The target is the Replication initiator A N-terminal domain-containing protein from Bacillota.

Target sequence: MQNNIFIPYKADTAVPPYLPFPRFLIPLALSNDAKVLYTLLFDRAGISKENGFIETDGTVRLYFTVQEAKEKLHRSRQVTTRAFQELERSGLIVRRKQGLGRPAVITLRIPAGKED

Starting minibinder sequence: MSRVERALEELRRRTEEYARRLGSEKARVAAQYAFDYVENGGREIASSIEELRRVAREVRRELRSIPFYALNPEVYEEFFRIAEDVLRRFE

Backbone model:
């Protein structure tokens, strides 16, 4: 879809590119910016897994700076920072410094499933 | 803006140019991650281009030692060649 020109979606129209928005986000008490940010992180986690960023326990780790998130959300730095804080406070992500000179690691979390 | 900061901004721009030429999102993210390592190290511990060059070499050594590297070795090596070129220009 290019430059403010929109046409009807018809039966033979190719599906435009999309992001994998997890349905569990919809009822959560998070801002829309936080929900979109989580979706960007979830999409990145799939790629991070393909590139082998997997801890020995199977946890996928990813990197996503505030600057990159700001650019992809098309929001201010302040709004973007608040969205990260919302996700952290809700327990949907963990951000952890891994040592001097290394970037912060992000781990995504998802709702716990029922045992068995 | 310090010379280190200007070099990092130029490296970011060159990395984005390089990434756009890569044929898969997997490869583009690999290049981005290598930049993230150098930028974080540079901002935290380098106050000169010489120190930033040392950071980049240490990052290269570290990345070569993990499984992540073996999945995209050509991408990472080209990134480090670009990094060396950029740092030479800011010397």
């Amino acid at each position: 879809m290019q430059n403010n020109i929109f046409i009807p979606y018809k039966a033979d129209t190719a599906v435009p590119p999309y992001l994998p928005f997890p349905r569990f986000l919809i009822p959560l008490a998070l801002s829309n910016d936080a929900k979109v940010l989580y979706t960007l992180l979830f999409d990145r986690a799939g790629i991070s897994k393909e590139n082998g960023f997997i801890e020995t326990d199977g946890t996928v780790r990813l990197y996503f700076t505030v600057q990159e998130a700001k650019e992809k959300l098309h929001r201010s730095r302040q709004v973007t920072t608040r969205a990260f804080q919302e996700l952290e406070r809700s327990g949907l992500i963990v951000r952890r410094k891994q040592g001097l000179g290394r970037p912060a690691v992000i781990t995504l979390r998802i709702p716990a499933g029922k045992e068995d | 803006m310090s010379r280190v900061e200007r070099a990092l901004e130029e490296l970011r721009r060159r990395t984005e140019e390089y990434a756009r030429r890569l044929g898969s999102e997997k490869a583009r993210v690999a290049a981005q991650y290598a930049f993230d390592y150098v930028e974080n190290g540079g901002r935290e511990i380098a106050s000169s281009i010489e120190e930033l060059r040392r950071v980049a070499r240490e990052v290269r050594r570290e990345l070569r030692s993990i499984p992540f590297y073996a999945l995209n070795p050509e991408v990472y090596e080209e990134f480090f060649r670009i990094a060396e070129d950029v740092l030479r220009r800011f010397e």

All structures and binding changes described here are computed predictions, and none has been checked by experiment.

Problem: What happens when the binder's helix 2 takes two mutations, V to M at position 29 and I to S at position 45?

Solution: The variant is predicted to bind far worse than the start, which remains the running best. Binder V29 rests against target R44 and I47, and binder I45 against target L100. The variant has no reliable bound structure. Methionine may crowd one site, and small, polar serine may leave the other uncovered, but their effects cannot be separated.

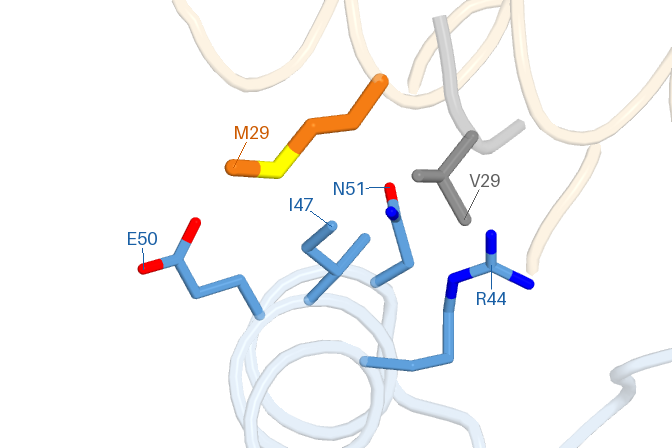
V to M at position 29 is shown with the old side chain in gray, the new one in orange, and target R44, I47, E50 and N51 in blue. Dashes in these pictures mark polar contacts in a single prediction; the description keeps to bonds found in a majority of the models.

Problem: How does K to Q at position 26, in helix 2, affect the design?

Solution: It brings a large predicted loss and is dropped. Binder K26 lies against target E50 and N51, with its backbone hydrogen-bonded to N51. The variant's placement is uncertain, but since glutamine keeps the same backbone, the loss may reflect lysine's reach or its positive charge near acidic E50.

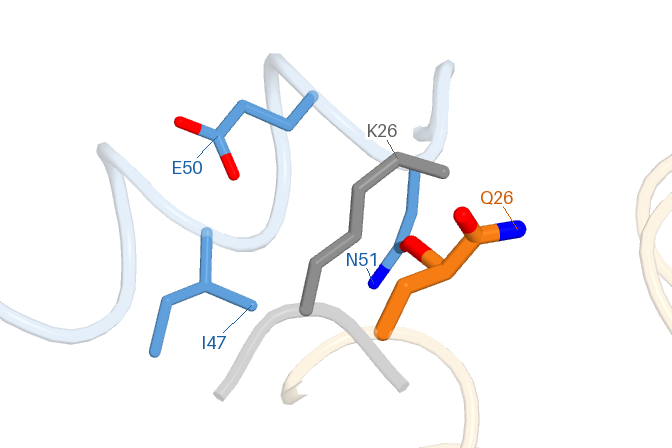
K to Q at position 26 is shown with target I47, E50 and N51.

Problem: What does V to Q at position 29 do on its own?

Solution: Predicted affinity decreases sharply, so valine stays. No dependable complex shows where glutamine goes. A longer, polar side chain is plausibly a poor substitute for compact valine against target I47 and the hydrocarbon stem of R44.

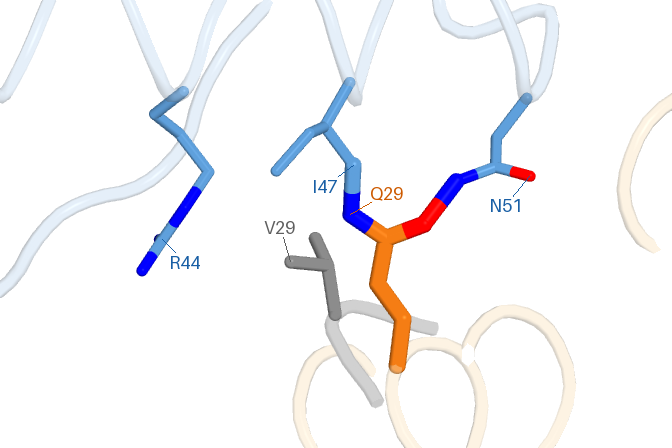
V to Q at position 29 appears beside target R44, I47 and N51.

Problem: Farther along helix 2, what follows from E to L at position 44?

Solution: This design is predicted to bind far worse and is set aside. Binder E44 forms a salt bridge with target K97 and a hydrogen bond to the backbone of target G101. Leucine's side chain can make neither, a likely cause of the loss, although the variant cannot be placed with confidence.

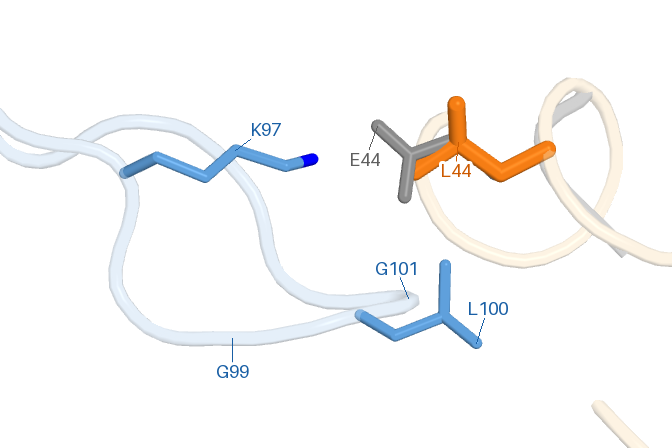
E to L at position 44 is overlaid on the earlier pose, near target K97, L100 and G101.

Problem: How does the binder fare with E to F at position 44 and, in helix 4, F to S at position 68?

Solution: The step gives a predicted loss, and the start is still the running best. Phenylalanine cannot supply the salt bridge to target K97, and serine lacks the ring that binder F68 lays against target F53. With the new binding geometry unresolved, the contacts do not explain why this loss is milder than with leucine at position 44.

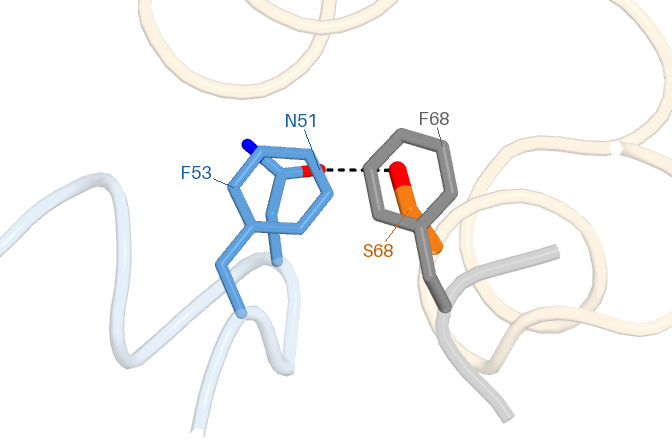
F to S at position 68 is shown with target N51 and F53.

Problem: What comes of Y to I at position 33, in helix 2, together with F to I at position 68?

Solution: Predicted affinity decreases greatly, and neither mutation is kept. Binder Y33 nestles among target R44, S48, F53, L62 and Y63, hydrogen-bonding to S48 and the backbone of Y63. Isoleucine is shorter and has no hydroxyl, so it probably cannot fill that role. The mutation at position 68 may also contribute, and no reliable structure settles the matter.

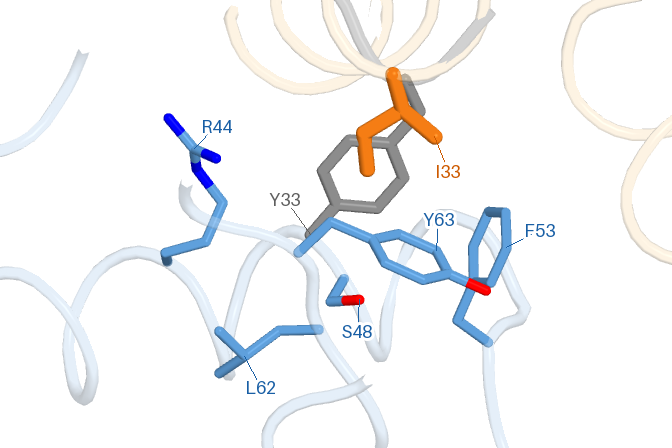
Y to I at position 33 is overlaid on the earlier pose, among target R44, S48, F53, L62 and Y63.

Problem: What is the effect of K to L at position 26 with N to D at position 40, both in helix 2?

Solution: The pair produces a large predicted loss and is discarded. In the running best, binder N40 touches target R102 and P103 and hydrogen-bonds to the backbone of R102. The variant's contacts are uncertain. Aspartate may sit badly beside backbone oxygens, while leucine removes a positive charge near target E50, so either could be responsible.

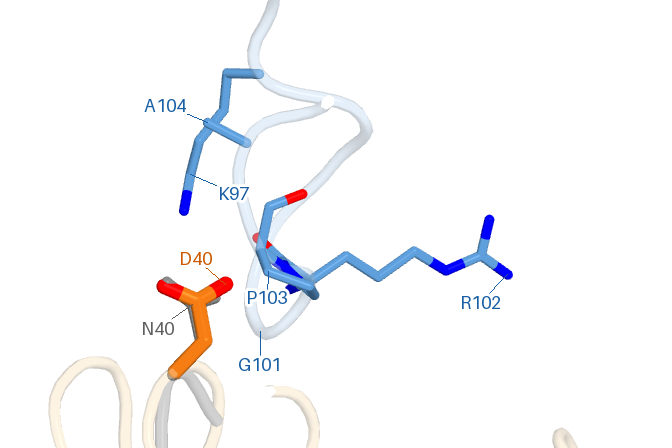
N to D at position 40 is overlaid on the earlier pose, near target G101, R102 and P103.

Problem: How does F to P at position 68 change things?

Solution: The design is predicted to bind far better and becomes the running best. Where binder F68 meets target F53, P68 fits against both G52 and F53. Elsewhere, binder N40 gains a hydrogen bond to the backbone of target G101. Proline often disrupts helices, but here its compact, rigid ring may let helix 4 settle closer to the target loop.

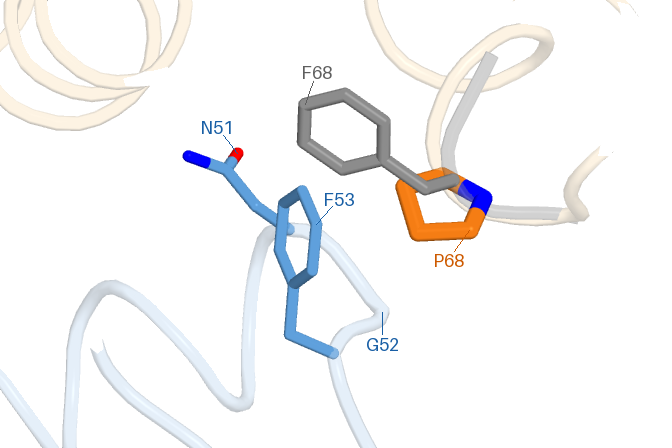
F to P at position 68 appears beside target N51, G52 and F53.

Problem: With P68 carried forward, what does E to K at position 44 do?

Solution: Predicted affinity decreases, so glutamate stays. Binder E44 pairs with target K97 and both touches and hydrogen-bonds to target G101, whereas lysine only grazes target R102. Reversing the charge probably turns the side chain away from K97. The earlier leucine and phenylalanine variants also fit a preference for an acidic group here.

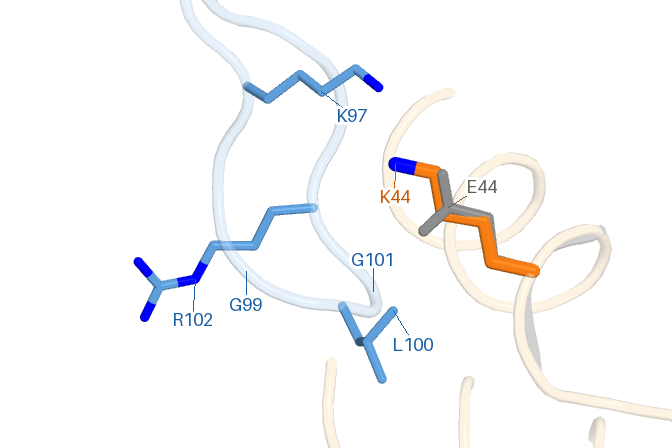
E to K at position 44 is shown with target K97, G101 and R102.

Problem: What happens with Y to R at position 33?

Solution: There is a large predicted loss, and tyrosine is retained. No trustworthy bound arrangement emerges. Arginine is long and can form hydrogen bonds, but it would bring a positive charge near target R44 and nonpolar F53 and L62. Together with the isoleucine variant, this suggests that the site prefers an aromatic ring tipped with a hydroxyl.

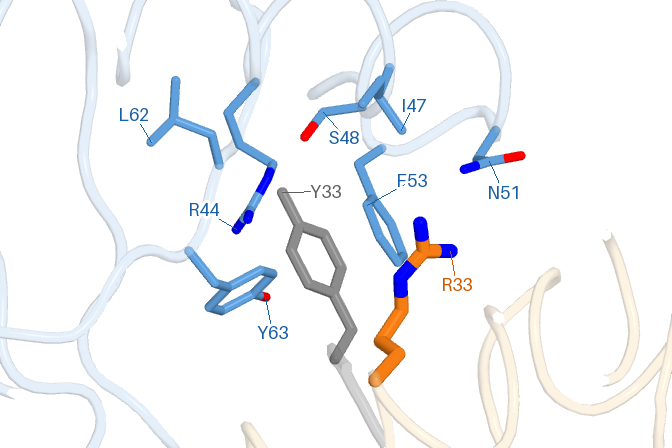
Y to R at position 33 is shown among target R44, S48, F53, L62 and Y63.

Problem: How does helix 2 take E to L at position 25 combined with N to D at position 40?

Solution: The variant is predicted to bind far worse, leaving the running best unchanged. Binder E25 leans on target I47, and binder N40 hydrogen-bonds to the backbones of target G101 and R102. Their replacements cannot be reliably located. Aspartate at position 40 now features in two large losses, which makes it suspect, although neither step isolates it.

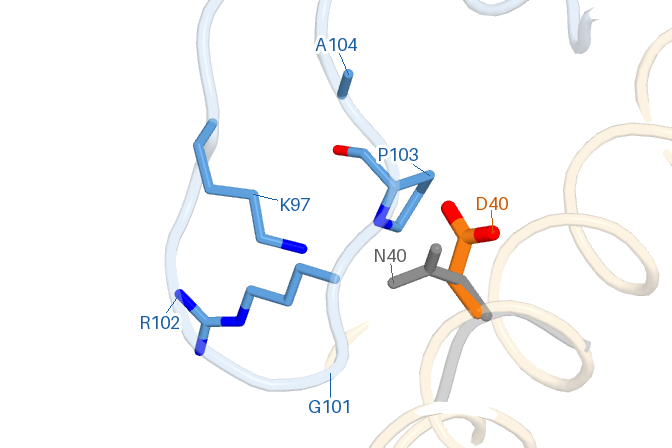
N to D at position 40 is superimposed on the earlier pose, with target K97, G101, R102 and P103.

Problem: What results from E to V at position 16, in helix 1, plus K to E at position 26?

Solution: Predicted affinity decreases steeply, and both mutations are dropped. Valine removes a negative charge near target E71 but makes no lasting contact. Binder E26 still touches target N51, yet lacks the backbone hydrogen bond that K26 makes. Binder N40 also loses its bond to the backbone of target R102, and binder I45 loses contact with target G101. Repulsion between binder E26 and target E50 may shift helix 2, though valine's share is unknown.

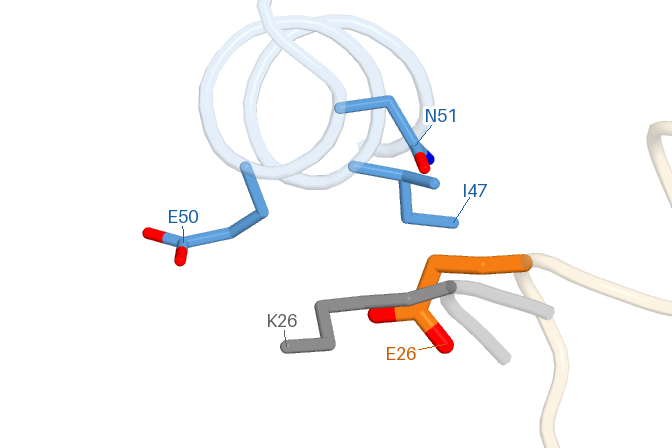
K to E at position 26 appears with target I47, E50 and N51.

Problem: In the middle of helix 2, what does Y to F at position 37 do?

Solution: It gives a predicted gain and joins the running best. Binder Y37 lies against target Y63 and P103 and hydrogen-bonds to Y63. Phenylalanine keeps the packing without that bond. The ring appears to be what matters, perhaps because the hydroxyl's bond does not repay the cost of taking it out of water.

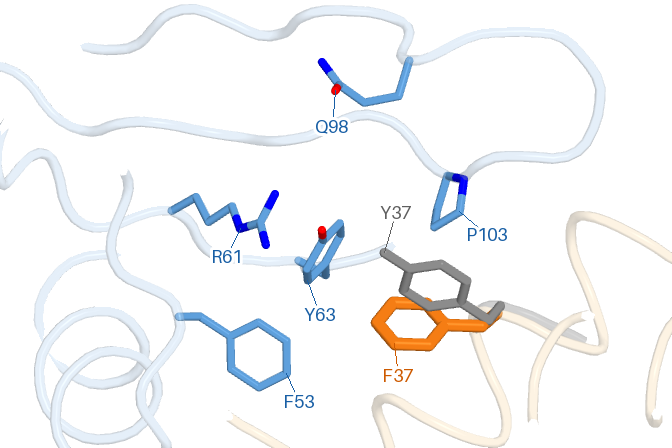
Y to F at position 37 is shown with target F53, Y63 and P103.

Problem: What follows from N to A at position 40 along with L to F at position 71, in helix 4?

Solution: Predicted affinity increases, and both mutations are carried forward. Binder A40 gives up asparagine's hydrogen bonds but stays against target R102 and P103. Binder F71 spreads across target E50, N51 and G52, where leucine reaches only N51, and binder F37 now also meets target F53. Broader packing may outweigh the lost bonds, but neither mutation can be credited alone.

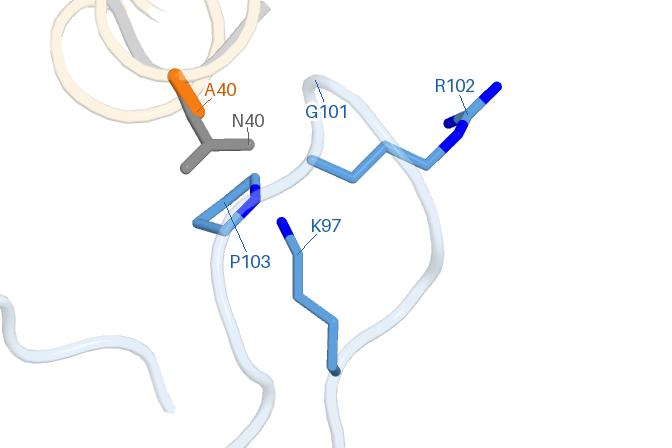
N to A at position 40 appears beside target K97, G101, R102 and P103.

Problem: How does the design respond to A to V at position 83, in helix 5?

Solution: Predicted affinity is about the same, and the running best keeps alanine. Neither side chain makes steady contact with the target, which probably explains why the added bulk matters so little.

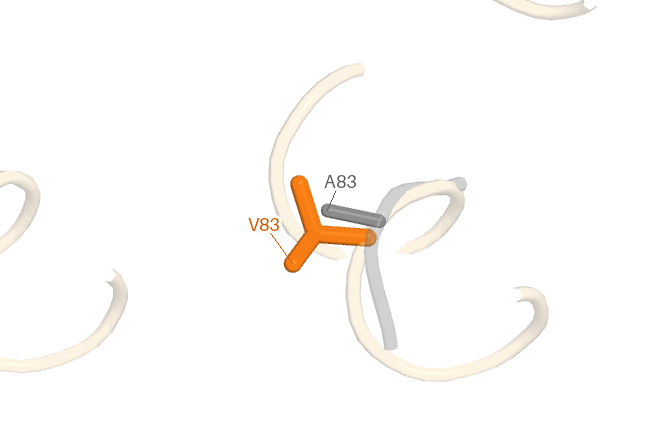
A to V at position 83 is shown, with no target residue near enough to draw.

Problem: What do E to F at position 25 and V to R at position 29 do together?

Solution: They cause a large predicted loss and are not kept. Both original residues touch target I47, and binder V29 also touches target R44. The new complex is too uncertain to read. Arginine could crowd the site and repel R44, consistent with the losses seen with longer methionine and glutamine, but phenylalanine may contribute too.

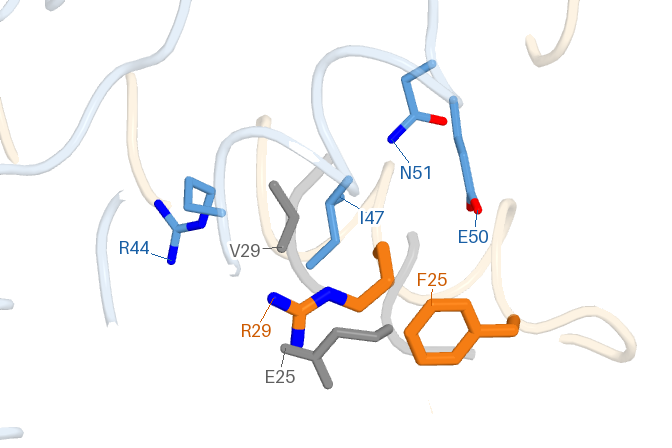
V to R at position 29 and E to F at position 25 are shown with target R44, I47, E50 and N51.

Problem: What is the effect of R to N at position 12, in helix 1?

Solution: The variant is predicted to bind about as well, so the running best stands. Binder R12 only brushes target Q67, and asparagine has no persistent contact. That marginal interaction seems to add little.

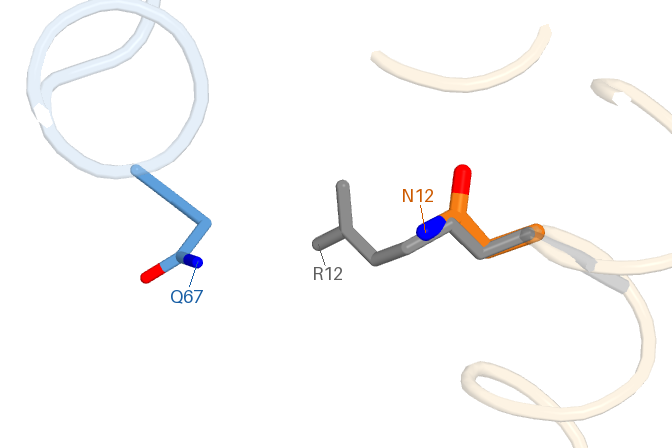
R to N at position 12 appears with target Q67.

Problem: What happens with F to Q at position 37 and E to D at position 44?

Solution: This design is predicted to bind far worse and is set aside. Binder F37 sits against target F53, Y63 and P103, while binder E44 reaches target K97, L100 and G101. Without a dependable structure the cause is open: polar glutamine may not replace the ring's packing, and aspartate, despite keeping the charge, may be too short for glutamate's bonds.

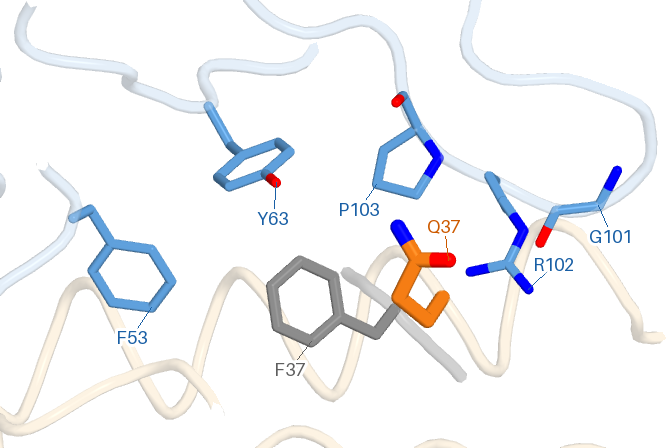
F to Q at position 37 is overlaid on the earlier pose, near target F53, Y63 and P103.

The best design overall carries Y to F at position 37, N to A at position 40, F to P at position 68 and L to F at position 71. It is predicted to bind far better than the start, and its interface is modelled with confidence.

Final sequence: MSRVERALEELRRRTEEYARRLGSEKARVAAQYAFDFVEAGGREIASSIEELRRVAREVRRELRSIPPYAFNPEVYEEFFRIAEDVLRRFE

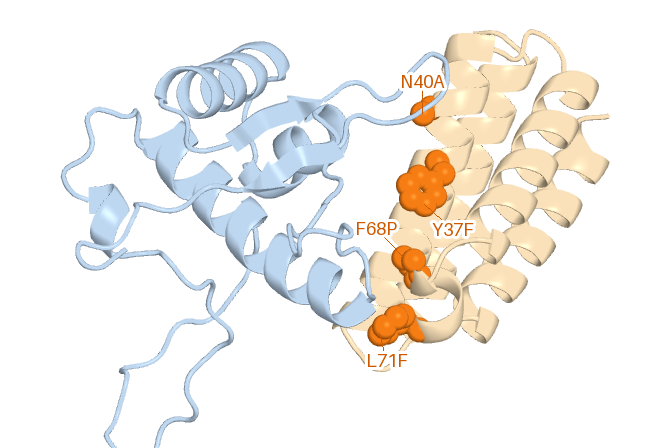
The final complex is shown with the target in pale blue, the binder in pale orange, and side chains that differ from the start as orange spheres.

The predictions favor a binder whose helix 2 carries most of the interface. They favor tyrosine at position 33, packed among target R44, F53, L62 and Y63 and hydrogen-bonded to S48 and the backbone of Y63. Around it, they prefer compact valine at position 29 against target R44 and I47, lysine at position 26 beside target E50 and N51, and nonpolar, aromatic phenylalanine at position 37. At the target loop from K97 to P103, they favor glutamate at position 44 for its charge and possibly its reach. Binder I45 packs against this loop and binder E62 forms a salt bridge with target R102, though neither is tested alone.

In helix 4, the predictions favor proline at position 68 against target G52 and F53. Phenylalanine at position 71 is favored in combination with small alanine at position 40.

The predictions argue against longer or polar side chains at position 29, removing the charges at positions 26 and 44, and replacing the tyrosine at position 33. On the weaker evidence of paired mutations, they also disfavor aspartate at positions 40 and 44 and glutamine at position 37. The hydrogen bonds at positions 37 and 40 appear dispensable when close packing is preserved.